Editing a nanobody against a Lacticaseibacillus ABM domain-containing protein

The target, an ABM domain-containing protein from Lacticaseibacillus, possibly one domain of it: MTQRVQIVLGSKRFLKRFFKEYQTPLLFMKPLTKGANYGLLDVEAKVPFVAPMAYDTLAMDGSIENRGYIQLAYYHLTEDEVPVFTDQFKTLLKQRDQLQGNLALGLFVKDDKARDYLVLSQWERTLDVFASKSTPLWKPINKFMERAAKGQGYHDANYQIISPDDEDNDEKDD

The starting nanobody: QVQLVESGGGLVQAGGSLRLSCAASGSIFKFYDVGWYRQAPGKQRELVAAISSDGETAYADSVKGRFTLSRDNAKNTVYLQMNSLKPEDTAVYYCNVGSGSHYWGQGTQVTVSS

Folding the sequences together gives this model.
Amino acid sequence: MTQRVQIVLGSKRFLKRFFKEYQTPLLFMKPLTKGANYGLLDVEAKVPFVAPMAYDTLAMDGSIENRGYIQLAYYHLTEDEVPVFTDQFKTLLKQRDQLQGNLALGLFVKDDKARDYLVLSQWERTLDVFASKSTPLWKPINKFMERAAKGQGYHDANYQIISPDDEDNDEKDD
Amino acid sequence: QVQLVESGGGLVQAGGSLRLSCAASGSIFKFYDVGWYRQAPGKQRELVAAISSDGETAYADSVKGRFTLSRDNAKNTVYLQMNSLKPEDTAVYYCNVGSGSHYWGQGTQVTVSS
Repeated sequence: MTQRVQIVLGSKRFLKRFFKEYQTPLLFMKPLTKGANYGLLDVEAKVPFVAPMAYDTLAMDGSIENRGYIQLAYYHLTEDEVPVFTDQFKTLLKQRDQLQGNLALGLFVKDDKARDYLVLSQWERTLDVFASKSTPLWKPINKFMERAAKGQGYHDANYQIISPDDEDNDEKDD
Repeated sequence: QVQLVESGGGLVQAGGSLRLSCAASGSIFKFYDVGWYRQAPGKQRELVAAISSDGETAYADSVKGRFTLSRDNAKNTVYLQMNSLKPEDTAVYYCNVGSGSHYWGQGTQVTVSS
């Protein structure tokens, strides 16, 4: 495994203090859904979080940048689905240059033996997320979303990458 | 499987308003993101607005501030409120889900006269 990522969710206030404590490059994620938790994304997996959501990289293209928008899409897959999903994701990854506005795209697996997979995608604009996932290129992946959703094994979360110092006024709007 | 039916189009004068509806079937509608597309004659279909399963919206620059997207999961319906319509908004409007499904309906014609 060449890369591992860690995710921690929490209040803006708590994550802001934690963000300032470490020198590792962390991305500060503001949820697009009101009232949802903020996030820290540790792309180098160097911060010694006590109980992070930690994922090992299976395939990735592009570099995670400190800007734009991130979707974290979580799939609980059946044993038979894992090899098919992985192969179809790698095929999509080879066509990443056809995904308008995409900055990075990766498949990760949680180290919990429960077949929990993360698709991380990063985009220039919010509309690019929907537009790309609505094309035929994404169709092989979306059938797994549809199956997993029926069993409550799918969810996603959408974030804007921010600087926490620039967002001090957002607390008044919540 | 989700089946989507568009309605609410018509002929309207520039500056007018229309509300389009996208009615869906299927027990998992609430998990889908939904997008509105439009296609003018001889042009490619373009995405103009999208709404997530949680109600978060995004718009193309050409319609931002004039179009408003909303959803009612109890009725399995998404609405596109189009205000301040311009002749360049003339197109067939379609809705579709953000899961890669390609089941395009007949669409609903919107014609904006000068």

The site spanned helical target residues from Thr126 to Glu146, a strand from Asp156 to Asn158, and the loop residues Leu32, Thr33 and Arg125. Numbering is sequential along each chain and follows no antibody scheme. Structures and binding effects alike were a prediction model's estimates, and none was measured. Every edit was to the nanobody, and each mutant was compared with the best design so far, the reference, which was initially the starting sequence.

The first mutant combined Tyr59Gln in CDR2 with Gly100Leu in CDR3. The starting design could not be placed reliably on the target, so neither old residue had known contacts. The predicted effect on binding was unfavorable. The mutant's placement was also uncertain, leaving the loss unexplained.

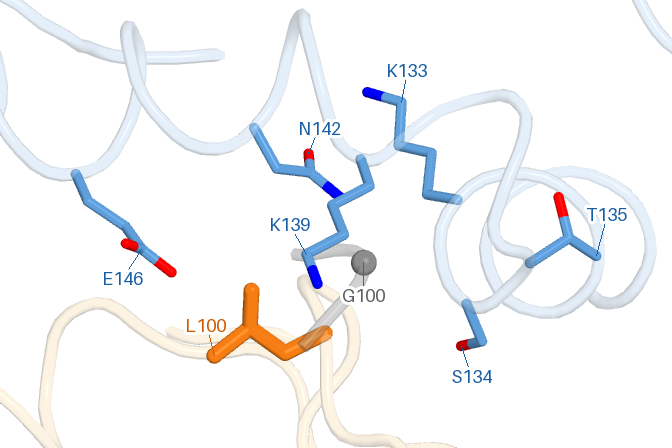
Gly100Leu near target Lys133, Ser134 and Asn142, with the old side chain gray, the new one orange and target residues blue. These views use one predicted model apiece and draw its polar contacts as dashes; the discussion ignores those that don't recur across predictions.

Ala50Leu enlarged a small CDR2 residue with no established partner. This mutant was expected to bind less tightly than the reference. No trustworthy contacts emerged, though the position may have had little room.

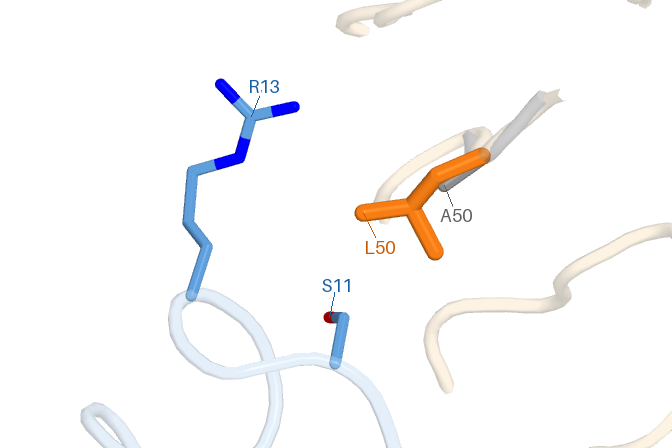
Ala50Leu near target Ser11 and Arg13, with the old binder laid onto the new pose.

Asp33Asn removed a negative charge from CDR1, while Gly98Arg added a positive one to CDR3. With both in the sequence, predicted affinity was lower. Contacts were undefined before and after, and neither edit could be singled out.

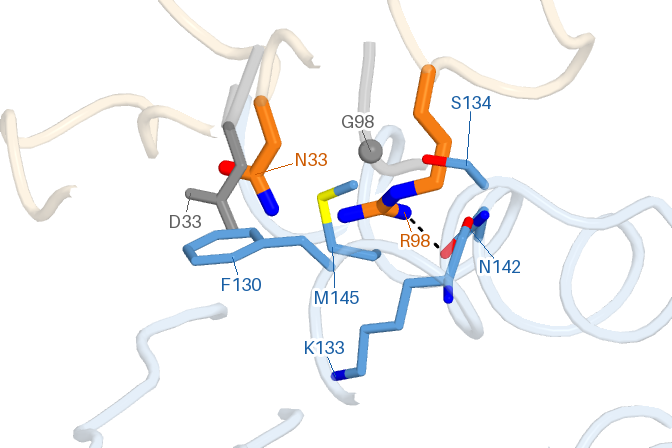
Gly98Arg and Asp33Asn with target Phe130, Lys133 and Asn142.

Tyr32Met took an aromatic ring out of CDR1, and Val97Tyr put one into CDR3. In the model, the pair seemed to hurt binding. Neither design docked convincingly enough to show why.

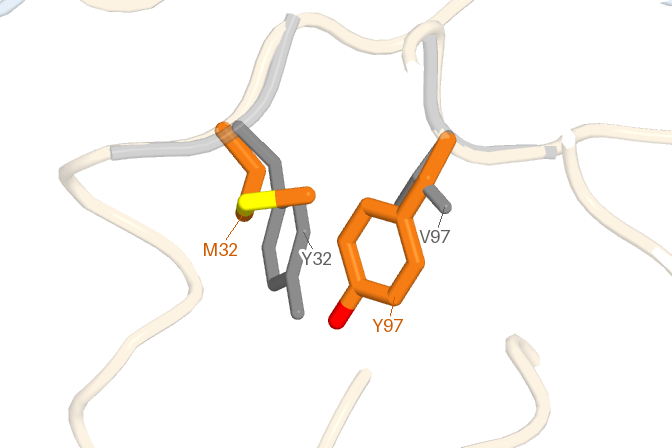
Tyr32Met and Val97Tyr, with the old binder laid onto the new pose and no target residue close enough to draw.

Tyr32His in CDR1 was evaluated with Ala50Trp in CDR2, and the computed call was unfavorable. The binding mode remained unresolved. Bulk at position 50 was again a suspect, but the histidine could also have been responsible.

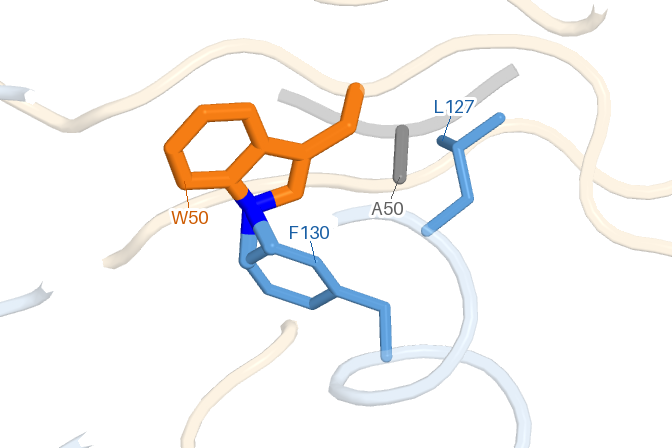
Ala50Trp beside target Leu127 and Phe130.

The next mutant carried Ala50Met, a longer, flexible side chain in CDR2, and Ser99Asp, a new charge in CDR3. It was predicted to bind more weakly than the reference. There were no dependable contacts to separate the two effects.

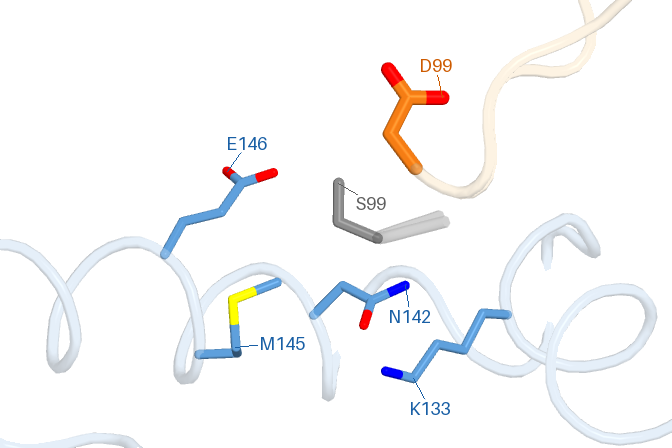
Ser99Asp near target Lys133, Asn142, Met145 and Glu146.

Ala58Val added two methyl groups to a CDR2 residue whose partners were unknown. Once it was in the sequence, modelled affinity fell. The uncertain geometry offered no explanation.

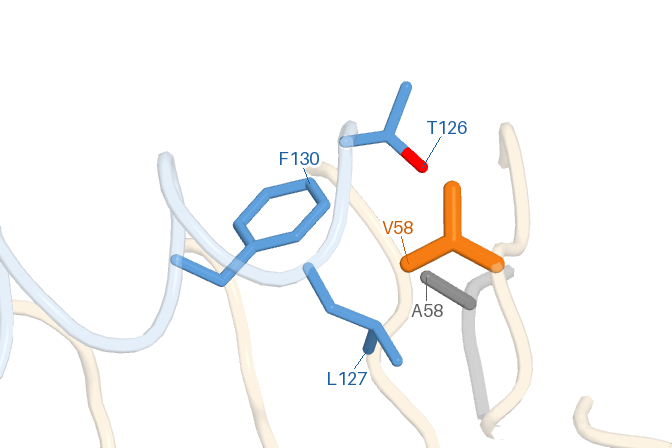
Ala58Val near target Thr126, Leu127 and Phe130.

Gly98Tyr placed a large ring where CDR3 had no side chain. This appeared to hurt predicted binding. The ring may have fitted poorly, but no credible pose was available to check.

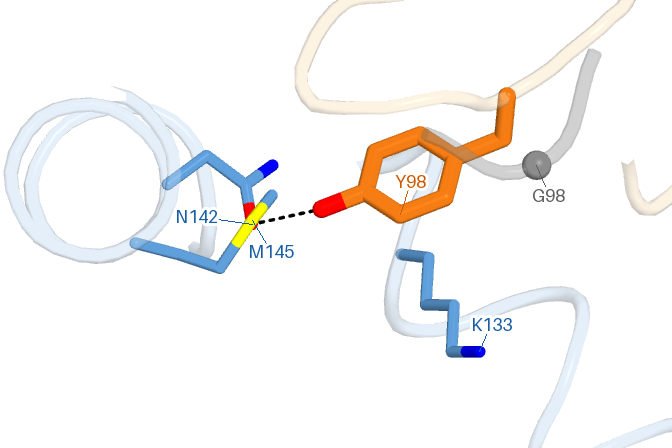
Gly98Tyr near target Lys133, Asn142 and Met145, with the old binder laid onto the new pose.

Ser99Thr kept a CDR3 hydroxyl and added a methyl group. Its computed effect on binding was about neutral, and the reference stayed. That suited a conservative edit, although the contacts remained unknown.

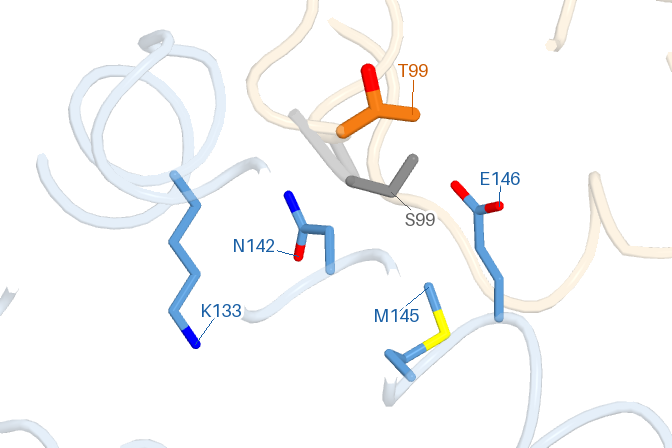
Ser99Thr near target Lys133, Asn142 and Met145.

Ile28His made CDR1 more polar, and Gly100Asp put an acid in CDR3. The mutant was expected to hold the target less well than the reference. Its orientation was unsettled too. Both mutants that replaced Gly100 had lost ground, but each carried a second edit.

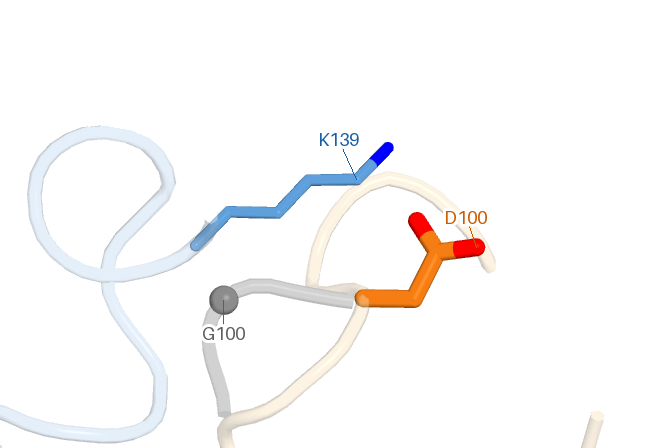
Gly100Asp near target Lys139, with the old binder laid onto the new pose.

Ala50Leu returned, now with Gly98Trp, adding bulk to both CDR2 and CDR3. Predicted affinity was lower, again without interpretable contacts. Because the leucine had already been unfavorable alone, the tryptophan's share was unclear.

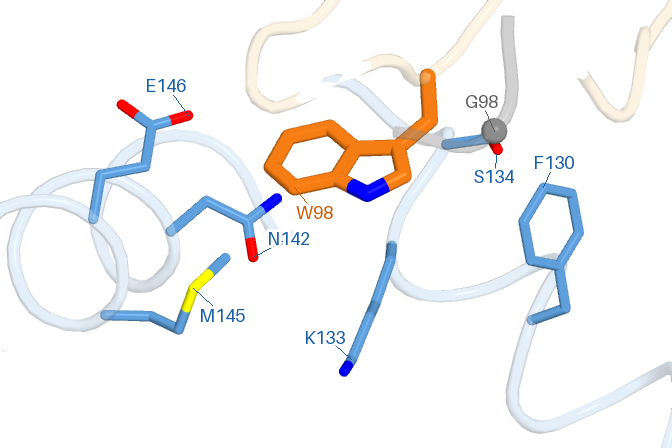
Gly98Trp near target Phe130, Lys133 and Met145, with the old binder laid onto the new pose.

Tyr59Gly removed a whole CDR2 side chain of unknown role. It looked roughly binding-neutral in the model and was not kept. The ring probably contributed little to the starting design, though no firm pose confirmed this.

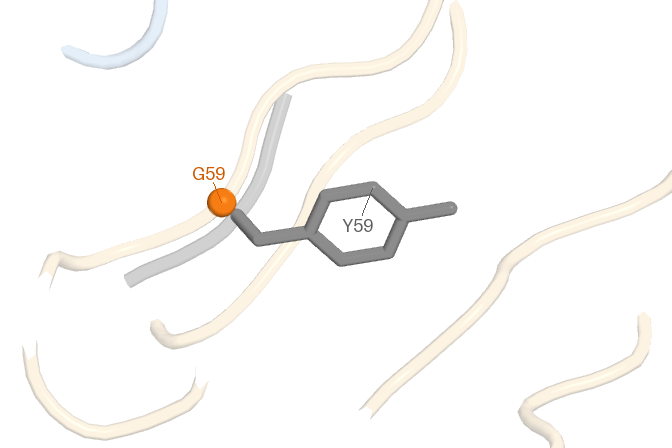
Tyr59Gly, with no target residue close enough to draw.

Ile28Tyr in CDR1 and Ala58Gln in CDR2 were evaluated together, and the predicted effect was close to neutral. Placement was still doubtful, and the reference was retained. Since glutamine is larger than valine, size alone seemed unlikely to explain the Ala58Val result.

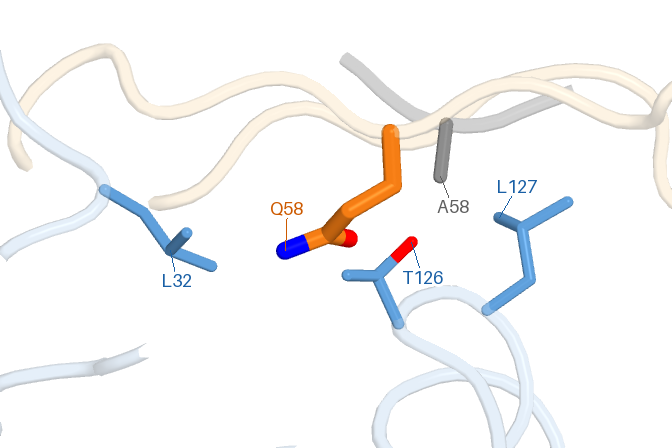
Ala58Gln near target Leu32, Thr126 and Leu127.

Asp54Asn swapped an acid for its neutral amide at a CDR2 position with no assignable contacts. This mutant was predicted to bind far more tightly and became the reference. It also adopted a well-defined pose, in which Asn54 hydrogen-bonded to target Asp156, including its backbone. The likely reason was that the original aspartate would have been repelled by Asp156, whereas an amide could donate hydrogen bonds to it.

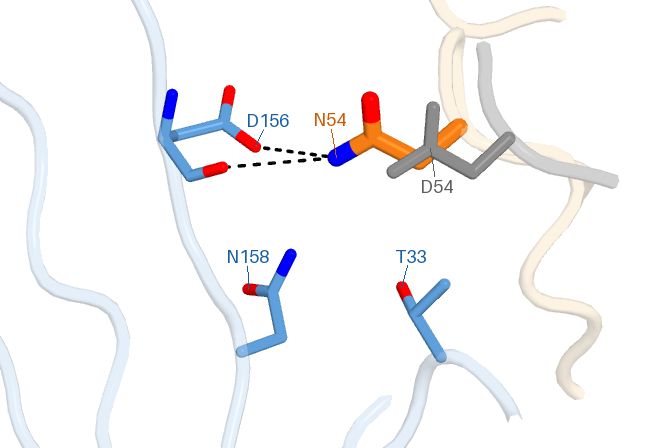
Asp54Asn with target Thr33, Asp156 and Asn158.

Gly98Ile and Ser99Thr were then made in CDR3, where both old residues hydrogen-bonded through their backbones to target Asn142. With the pair in place, predicted affinity was higher, and this mutant became the reference, carrying Asn54 with it. Side-chain packing replaced the hydrogen bonds: Ile98 lay against target Phe130, Lys133 and Ser134, and Thr99 against Asn142 and Met145. Target Phe130 also gained the nanobody's Ser52 and Ala58 as neighbors and lost its Tyr37.

Compact, branched side chains probably suited this helical surface, where a ring, a methionine and the hydrocarbon part of a lysine offered nonpolar contact. Arginine, tyrosine and tryptophan at 98 may have been too large. However, those mutants and the neutral Ser99Thr mutant all still had Asp54, so they did not establish which edit helped here.

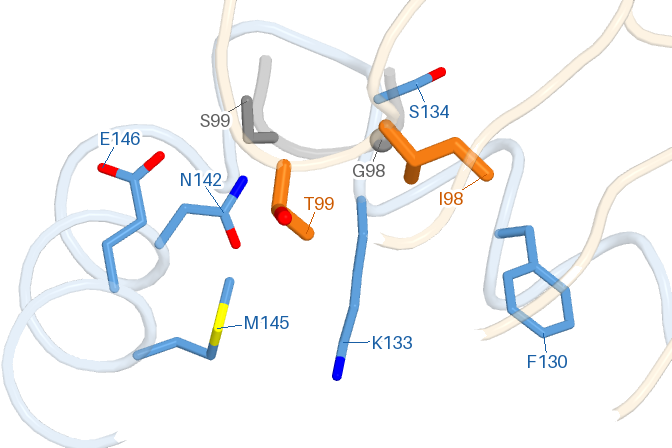
Gly98Ile and Ser99Thr with target Phe130, Lys133, Ser134, Asn142 and Met145.

Ile28Asn changed a CDR1 residue with no persistent target contact, and Asn54Arg replaced the amide that hydrogen-bonded to the backbone of target Asp156. The pair seemed to help predicted binding, and both edits entered the reference. Asn28 likewise found no lasting partner. Arg54 kept the backbone bond, rested against Asp156, formed a salt bridge with it and hydrogen-bonded to target Thr33. The nanobody's Glu56 gained a bond to the Thr33 backbone, and its Asp33 and Glu56 no longer sat close to the like charge of Asp156. The contacts suggested that a long, positive side chain suited this acidic spot, though the arginine was never tested alone.

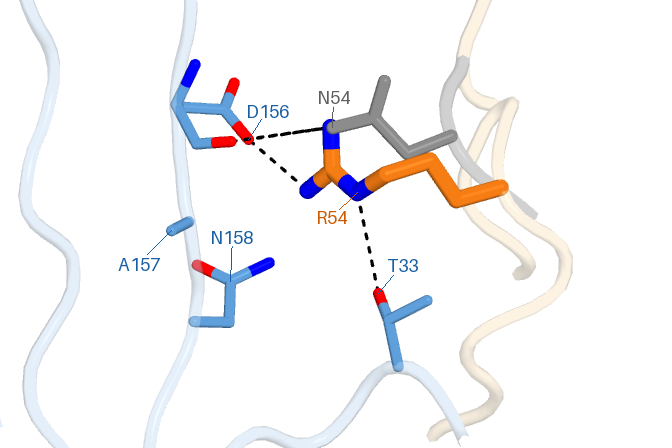
Asn54Arg with target Thr33, Asp156, Ala157 and Asn158.

Ala50Asp altered a CDR2 residue that sat against target Phe130, while Ser101Gln altered a CDR3 residue with no consistent contact. The computed call was strongly unfavorable, and the reference stood. The mutant no longer had a reliable pose. Burying a carboxylate against a nonpolar ring was the likelier cause, although Gln101 could not be cleared.

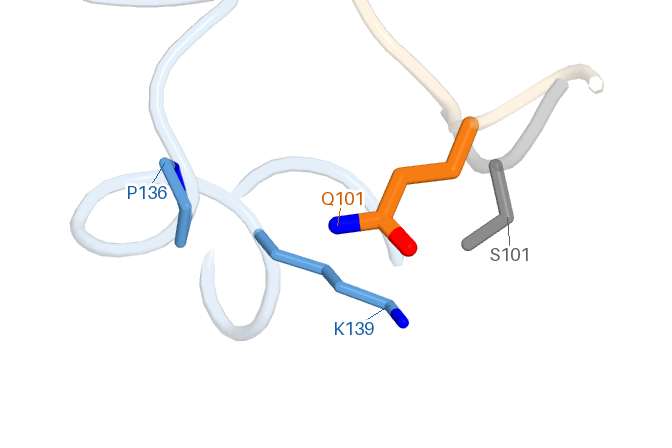
Ser101Gln near target Pro136 and Lys139, with the mutant laid onto the earlier design's pose.

The best design carried Ile28Asn, Asp54Arg, Gly98Ile and Ser99Thr. It was predicted to bind far better than the start, with a confidently modelled interface.

Its sequence: QVQLVESGGGLVQAGGSLRLSCAASGSNFKFYDVGWYRQAPGKQRELVAAISSRGETAYADSVKGRFTLSRDNAKNTVYLQMNSLKPEDTAVYYCNVITGSHYWGQGTQVTVSS

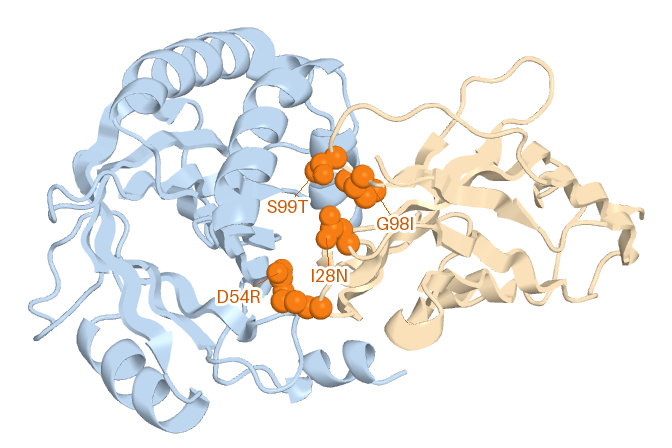
The final complex, with the target pale blue, the nanobody pale orange and side chains that differ from the start as orange spheres.

The predictions favored a binder that surrounded target Phe130, here with the nanobody's Asp33, Leu47, Ala50, Ser52, Ala58 and Ile98. Framework Leu47 also covered target Leu127 and Ala131, and Ala58 met Thr126 and Leu127. Position 50 appeared to need a small, uncharged side chain, since every mutant that replaced the alanine fared worse, although only leucine was tested alone. In CDR3, the favored pair was a branched, nonpolar Ile98 against target Phe130 and Lys133, and a small Thr99 against Lys133, Asn142 and Met145.

At the polar edge, the predictions favored a hydrogen-bond donor at position 54, probably best a positive one, facing target Asp156. The nanobody's Glu56 hydrogen-bonded to target Thr33 and Asn158 and touched Leu32, while framework Asp61 formed a salt bridge with Arg125; neither position was varied. The clearest thing to avoid was an acid at 54, followed by bulk or charge at 50 and, more tentatively, very large residues at 98 and valine at 58.